The starting design is a nanobody of 117 residues, and it has no settled place on its target, a bacterial YgiT-type zinc finger protein. Every structure and outcome here comes from computer prediction, and none from a laboratory measurement.

Target sequence: MPKKTKSSKPAACGSCGGTDLVRRITTYPVMLTGDLEGRQIDVGRVALHQCRACGHMMPTPAGQAKVDRLVERGIELFRDLGGPRPPAGA

Starting nanobody: DVQLVESGGGVVQPGGSLRLSCVASGYTSGISIMGWYRQAPGKEREKVAHIDTDVLMIYADSAKGRFTISRDESKNTVYLQMNSLRPEDTAAYYCRADDSILRRSYWGQGTLVTVSS

Predicted starting complex, target first:
Amino acid sequence: MPKKTKSSKPAACGSCGGTDLVRRITTYPVMLTGDLEGRQIDVGRVALHQCRACGHMMPTPAGQAKVDRLVERGIELFRDLGGPRPPAGA
Amino acid sequence: DVQLVESGGGVVQPGGSLRLSCVASGYTSGISIMGWYRQAPGKEREKVAHIDTDVLMIYADSAKGRFTISRDESKNTVYLQMNSLRPEDTAAYYCRADDSILRRSYWGQGTLVTVSS
């Protein structure tokens, strides 16, 4: 009987190698790139594992899917805001 | 049909903090987006922060890193935690809610924030 139990818990922190990982549902910040570099989108209620030693956050597969979907929406919203001021060529 | 009431404004020194609250009442079931805007004297109203039902949160560049929007669904309340306040944050702060079913936007009366140097 296959076990569906992969909660996507990693064996160790991808940043520091520590093994003291805690499952959380919390806000995951995403730094944008490209023409929106320097801007940040916060995605709330993301299922992830967080390293207690260094604080690094590793979304579960379901958490990452939410992040990917909402990053796409957030990029559209930034462009619709018009920003504080468009570049001179805008 | 929807009423928004802001609170938590006041006078604070630079570097201080304030927490704004906005309570929504009435027919709130269609509200999909809530956010904070501000208007300083002589300036246009600008968006500060926005949160939707999927808890997507976006901040204006001027608020990034200092302000945090959050929502308490059990109380139909949205908050704006403002840290590291600066004199240029002085403004009337307004709560906005958007009903995606009715295609309507609602505004609160505003709460005044003054950051005096």

Residues are numbered sequentially along each chain, with no antibody numbering scheme. Each step makes one or more substitutions in the parent, the best design so far, and is judged against it. All substitutions are in the binder, whose variable loops are called CDR1, CDR2 and CDR3.

Q: What does I58S, in CDR2, do to the starting design?

A: Predicted affinity falls. A branched hydrocarbon side chain gives way to a small polar one, which offers less surface to bury. Neither version has a reliable pose, however, so the loss cannot be traced to a contact. The starting design remains the parent.

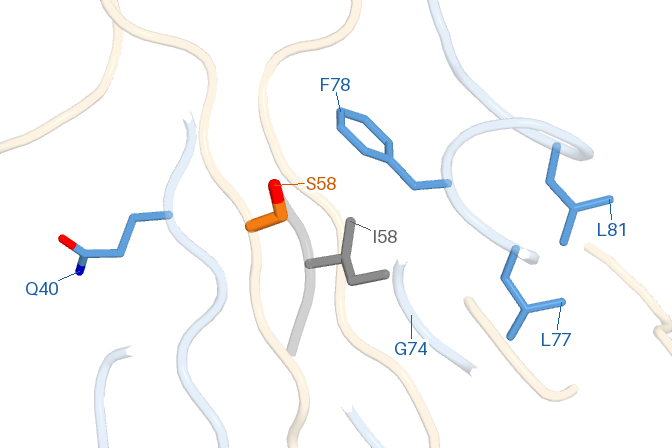
Close-up of I58S near target Q40, G74, L77, F78 and L81, with the old side chain gray, the new one orange and target residues blue. Here and below, any dashes link polar atoms that lie close in one sampled model; the text goes by what most predictions agree on, which may be fewer bonds.

Q: How does Y59R, one position along, fare?

A: It lowers predicted affinity and is dropped. Arginine replaces an aromatic ring with a flexible, positively charged chain. The binder's placement is uncertain with either residue, leaving no contacts to compare.

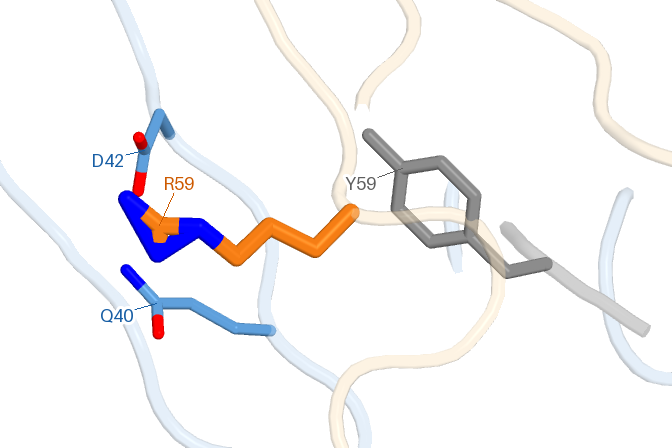
Y59R with target Q40 and D42, the old binder laid onto the new pose.

Q: What comes of L56M, also in CDR2?

A: Predicted affinity falls here too. Methionine is hydrophobic like leucine, but unbranched and more flexible. The binder still finds no definite position, so the cause is unclear, and L56 stays.

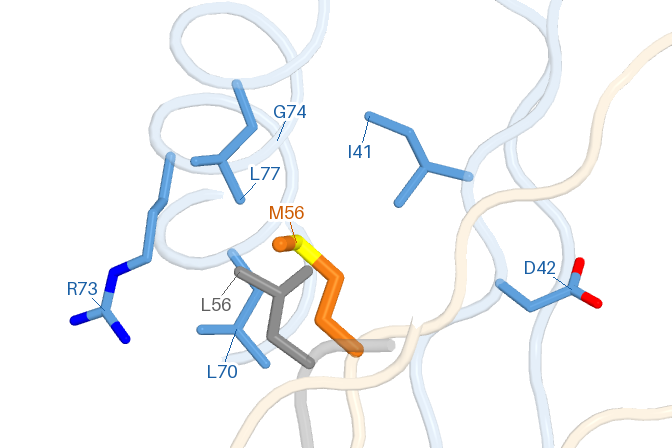
L56M among target I41, D42, L70, R73, G74 and L77.

Q: What happens when three CDR2 neighbors change together, as D54F + V55T + L56N?

A: The combination loses predicted affinity and is set aside. It exchanges an acid for an aromatic ring and makes two hydrophobic positions polar. With no trustworthy pose before or after, and all three made at once, none can be singled out.

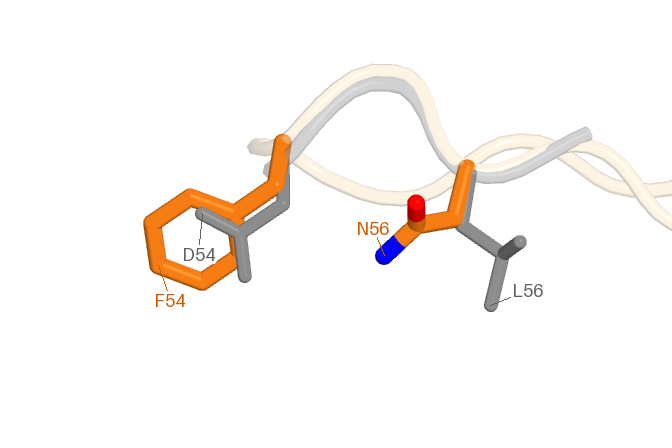
L56N and D54F, the old binder laid onto the new pose, with no target residue close enough to draw.

Q: How does I58R compare with the parent?

A: Predicted affinity falls, and the pose stays unresolved. Both a small polar residue and a long charged one have now done worse than isoleucine. This suggests that binder position 58 prefers a hydrophobic side chain, though no contact yet supports the idea.

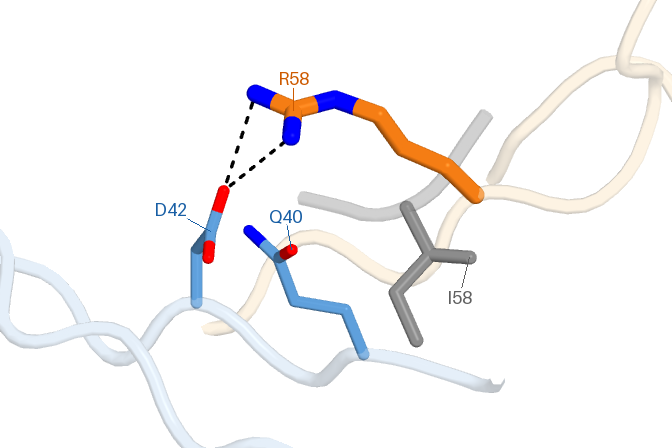
I58R with target Q40 and D42, the old binder laid onto the new pose.

Q: What is the effect of G30H + I58L, one in CDR1 and one in CDR2?

A: Predicted affinity rises, and the pair is carried forward. The binder now takes a well-defined pose, in which its L58 rests against L77 and F78 on a target helix. Leucine suits that hydrophobic patch, and may fit better than isoleucine because it branches farther from the backbone. Binder H30 makes no consistent contact with the target, but replacing a flexible glycine could affect the loop's shape. Neither substitution is tested alone, so the gain belongs to the pair.

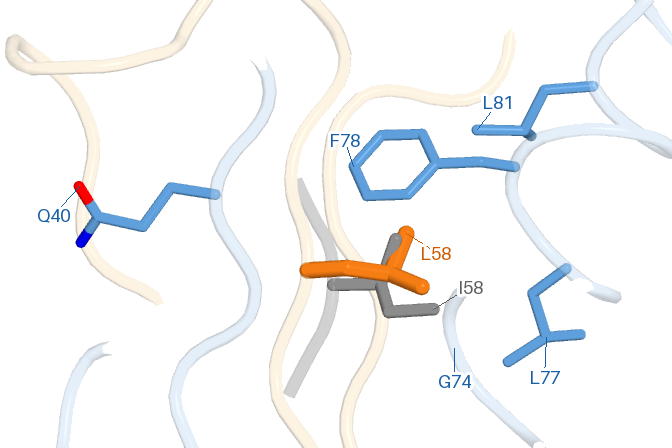
I58L beside target Q40, G74, L77, F78 and L81.

Q: Where does D54T, in CDR2, take this new parent?

A: To a lower predicted affinity. In the parent, binder D54 forms a salt bridge with target R73, lies against target L70 and makes a backbone hydrogen bond to target K66. With threonine, the pose becomes uncertain again. A neutral side chain cannot form the salt bridge, which probably helps to locate the loop. D54 is retained.

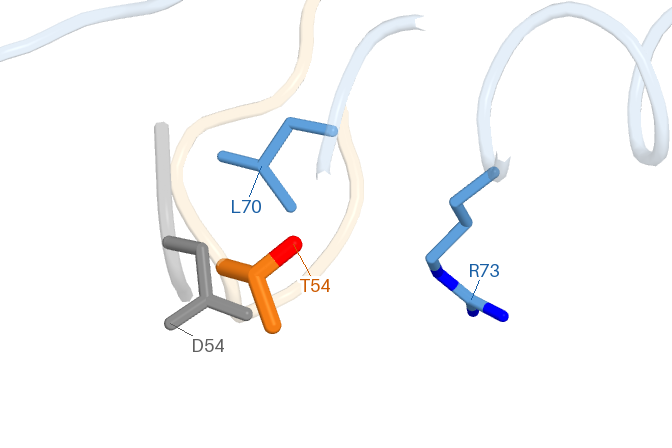
D54T next to target L70 and R73.

Q: What follows from V55L, at the next CDR2 position?

A: Predicted affinity rises, and L55 joins the parent. Valine and leucine both make a main-chain hydrogen bond with the backbone of target G44, and both lie against target G44 and R45. Since the partners are the same, the contacts alone do not explain the gain. The longer leucine may cover more of the hydrocarbon stem of that arginine.

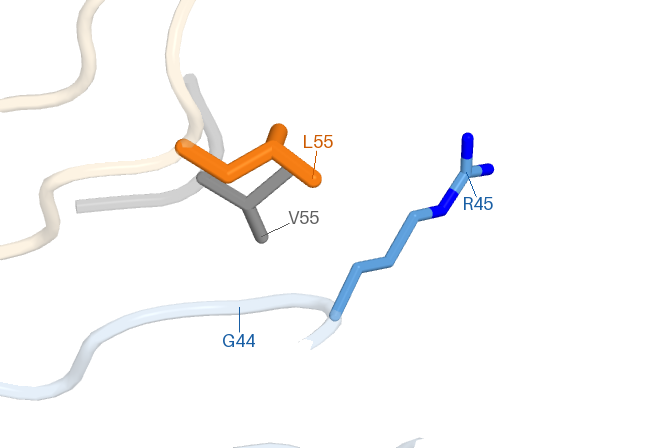
V55L alongside target G44 and R45.

Q: And L55S, at the same place?

A: This step brings predicted affinity down. Serine keeps the backbone bond and the packing at target G44, but trades packing on target R45 for a hydrogen bond to it. A hydrogen bond near the surface has to compete with water, and here it seems to be worth less than the nonpolar contact it replaces. The parent keeps L55.

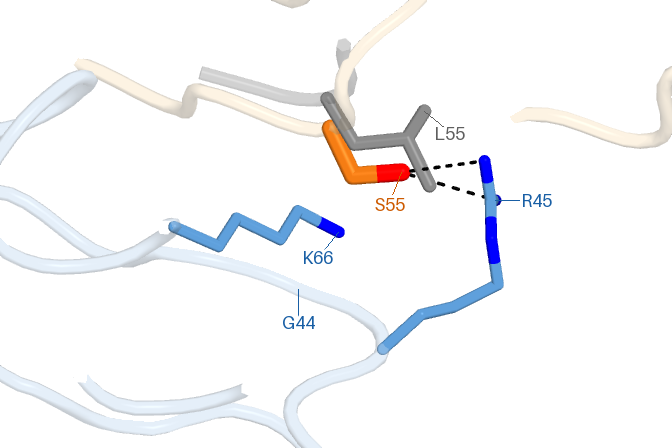
L55S with target G44, R45 and K66.

Q: What does D54E do?

A: It raises predicted affinity and is kept. Binder E54 preserves the backbone bond to target K66, the packing on L70 and the salt bridge with R73, and it adds a salt bridge with target R69. Those arginines lie about one helical turn apart on the same face. Glutamate has the same charge as aspartate and one more methylene group, which probably gives it the reach to engage both.

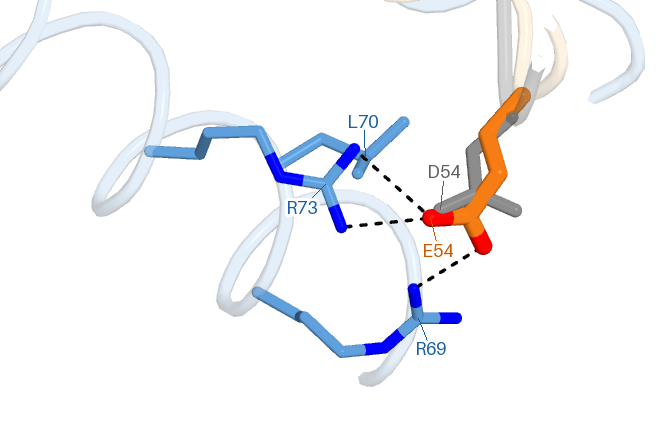
D54E with target R69, L70 and R73.

Q: How does the design respond to E54S?

A: Predicted affinity falls sharply. Serine is too short and lacks the charge to replace the salt bridges to target R69 and R73, and the binder no longer holds a dependable pose. Together with the threonine result, this suggests that a hydroxyl group is no stand-in for an acid at binder position 54. E54 stays.

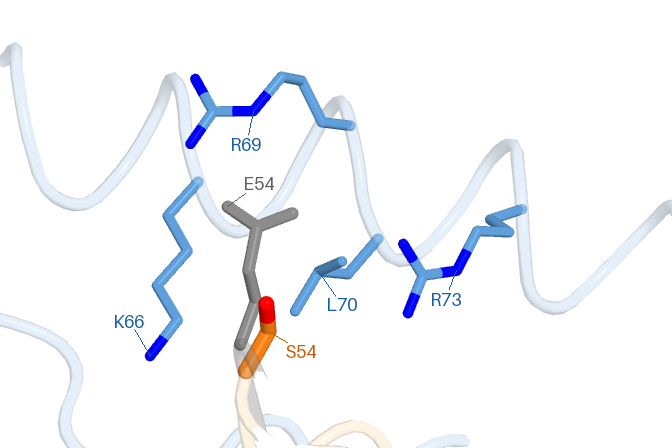
E54S near target K66, R69, L70 and R73.

Q: What is the result of L55R + L56F + Y59T, all in CDR2?

A: There is a large fall in predicted affinity, and all three are discarded. In the parent, binder L55 sits against target G44 and R45, binder L56 nestles against target L70, R73 and G74, and binder Y59 only grazes target Q40, D42, F78 and P84. The variant has no clear pose. Its new arginine might be repelled by target R45, or its phenylalanine might be too bulky for the space against the helix, but this step cannot separate the causes.

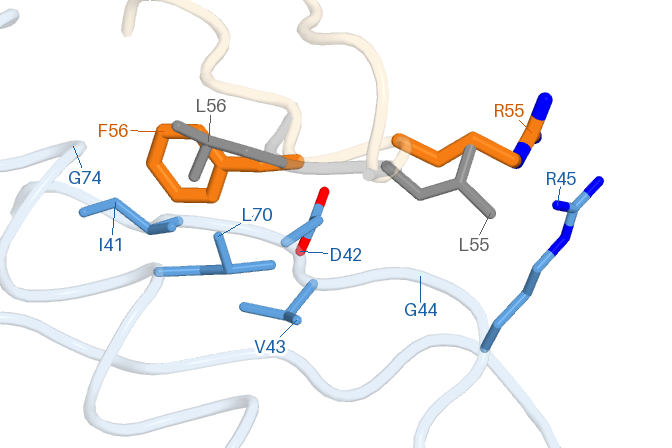
L56F and L55R among target I41, D42, V43, G44, R45, L70 and G74.

Q: What about M57H, in the same stretch of CDR2?

A: Predicted affinity falls steeply, so M57 remains. The binder's methionine lies against target D42, and their backbones share a hydrogen bond, as neighboring strands do in a sheet. With histidine, the placement of the whole binder becomes doubtful. Histidine has the same backbone groups, so the side chain is the likely cause: a rigid, polar ring may fit poorly where flexible methionine lies along the strand.

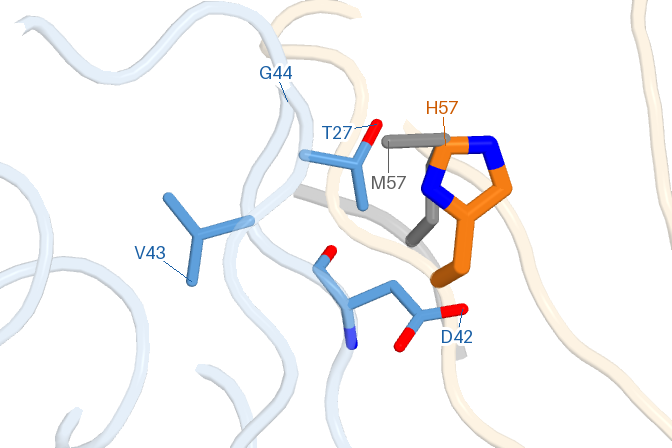
M57H with target T27, D42, V43 and G44.

Q: How does L55N fare?

A: It gives a lower predicted affinity and is not kept. Asparagine is close to leucine in shape but polar. It retains the backbone bond and packing at target G44 while losing contact with target R45. Both serine and asparagine give up packing on that arginine, which supports the inference that binder position 55 does best with a hydrophobic side chain able to cover it.

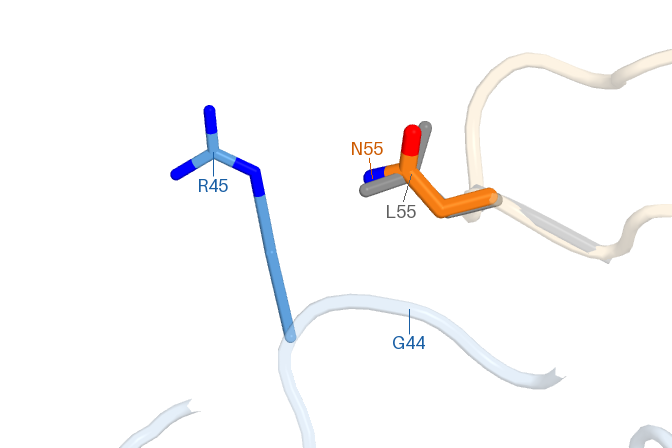
L55N beside target G44 and R45.

Q: What happens with M34D, in CDR1?

A: Predicted affinity rises, and D34 enters the parent. Neither residue has a lasting contact with the target. The visible change is elsewhere, as binder L58 now also packs against target G74. A small shift in the binder's seating is possible, but the contacts do not show how the aspartate would cause it. This position usually points into a nanobody's core, where a charge can harm folding, so the lesson should not be generalized.

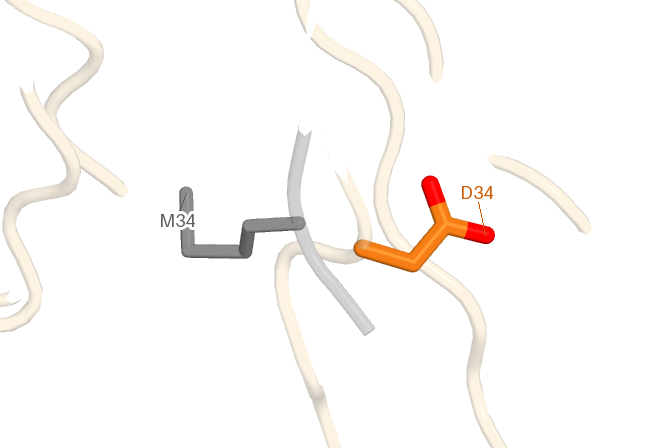
Close-up of M34D, with no target residue near enough to draw.

Q: What do T53E + Y59L + S105H, the first two in CDR2 and the third in CDR3, do together?

A: They raise predicted affinity, and all three are carried forward. Binder positions 53 and 105 have no persistent target contact before or after. Binder Y59 brushes target Q40, D42 and F78, whereas L59 brushes only F78. No new contact accounts for the gain, and no one substitution can take the credit.

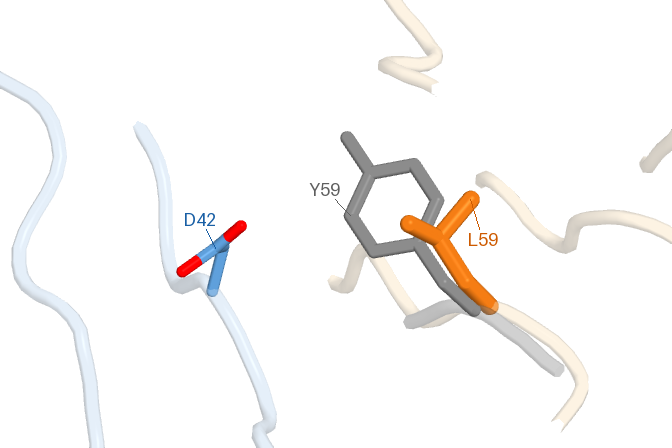
Y59L with target D42.

Q: What does L58Y, in CDR2, change?

A: Predicted affinity falls, and the parent keeps L58. Tyrosine still lies against target L77 and F78 but loses the contact with G74. Elsewhere, binder K47 comes away from target L81, while binder K64 gains packing on target Q40. The larger ring may be unable to sit as close to the helix, shifting the binder enough to disturb nearby contacts.

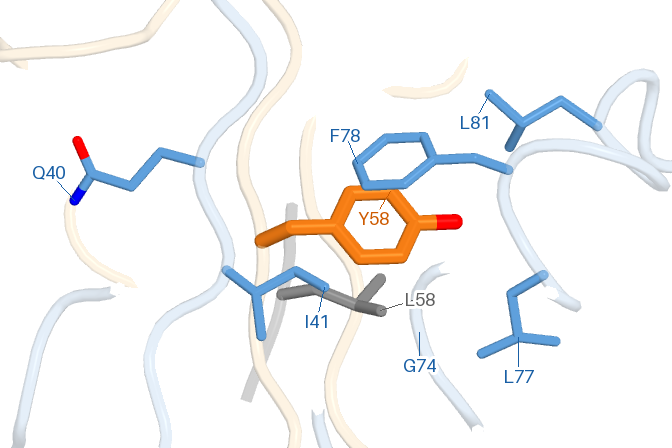
L58Y among target Q40, I41, G74, L77, F78 and L81.

The best design overall is that last parent, carrying G30H + M34D + T53E + D54E + V55L + I58L + Y59L + S105H. Its predicted affinity is far above that of the start, and its interface is modelled with confidence.

Final nanobody: DVQLVESGGGVVQPGGSLRLSCVASGYTSHISIDGWYRQAPGKEREKVAHIDEELLMLLADSAKGRFTISRDESKNTVYLQMNSLRPEDTAAYYCRADDSILRRHYWGQGTLVTVSS

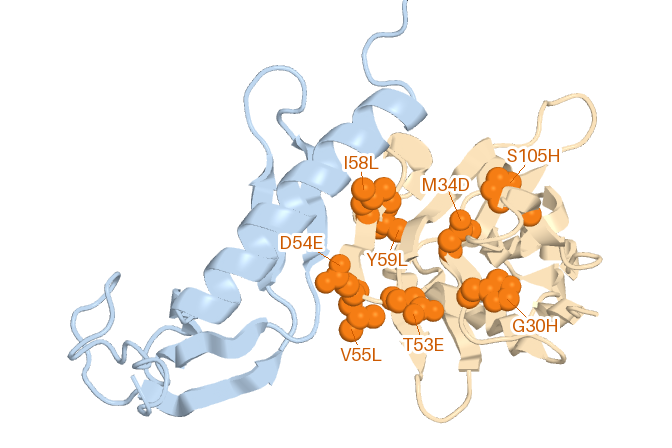
The whole final complex, with the target pale blue, the binder pale orange and the side chains that differ from the start as orange spheres.

The predictions favor a binder that lays CDR2 between a target strand and a target helix. At the basic end of the helix, they favor acids: binder E54 pairs with target R69 and R73, and binder D52 also pairs with R73. Farther along, they favor medium-sized hydrophobic side chains, with binder L56 against target L70, R73 and G74, and binder L58 against G74, L77 and F78. Along the strand, binder M57 and L55 make backbone hydrogen bonds to target D42 and G44, with methionine preferred to histidine at 57 and leucine the best residue tried at 55.

Around this core, binder H50 rests on target L77. The framework adds K47 against target L81, D61 in a salt bridge with target R39, and K64 bonded to the backbone of target G38. These positions, like D52, are never varied, so their preferences are untested. What the predictions disfavor is a small neutral residue at binder position 54, a polar one at 55, histidine at 57, and a polar, charged or bulky aromatic side chain at 58.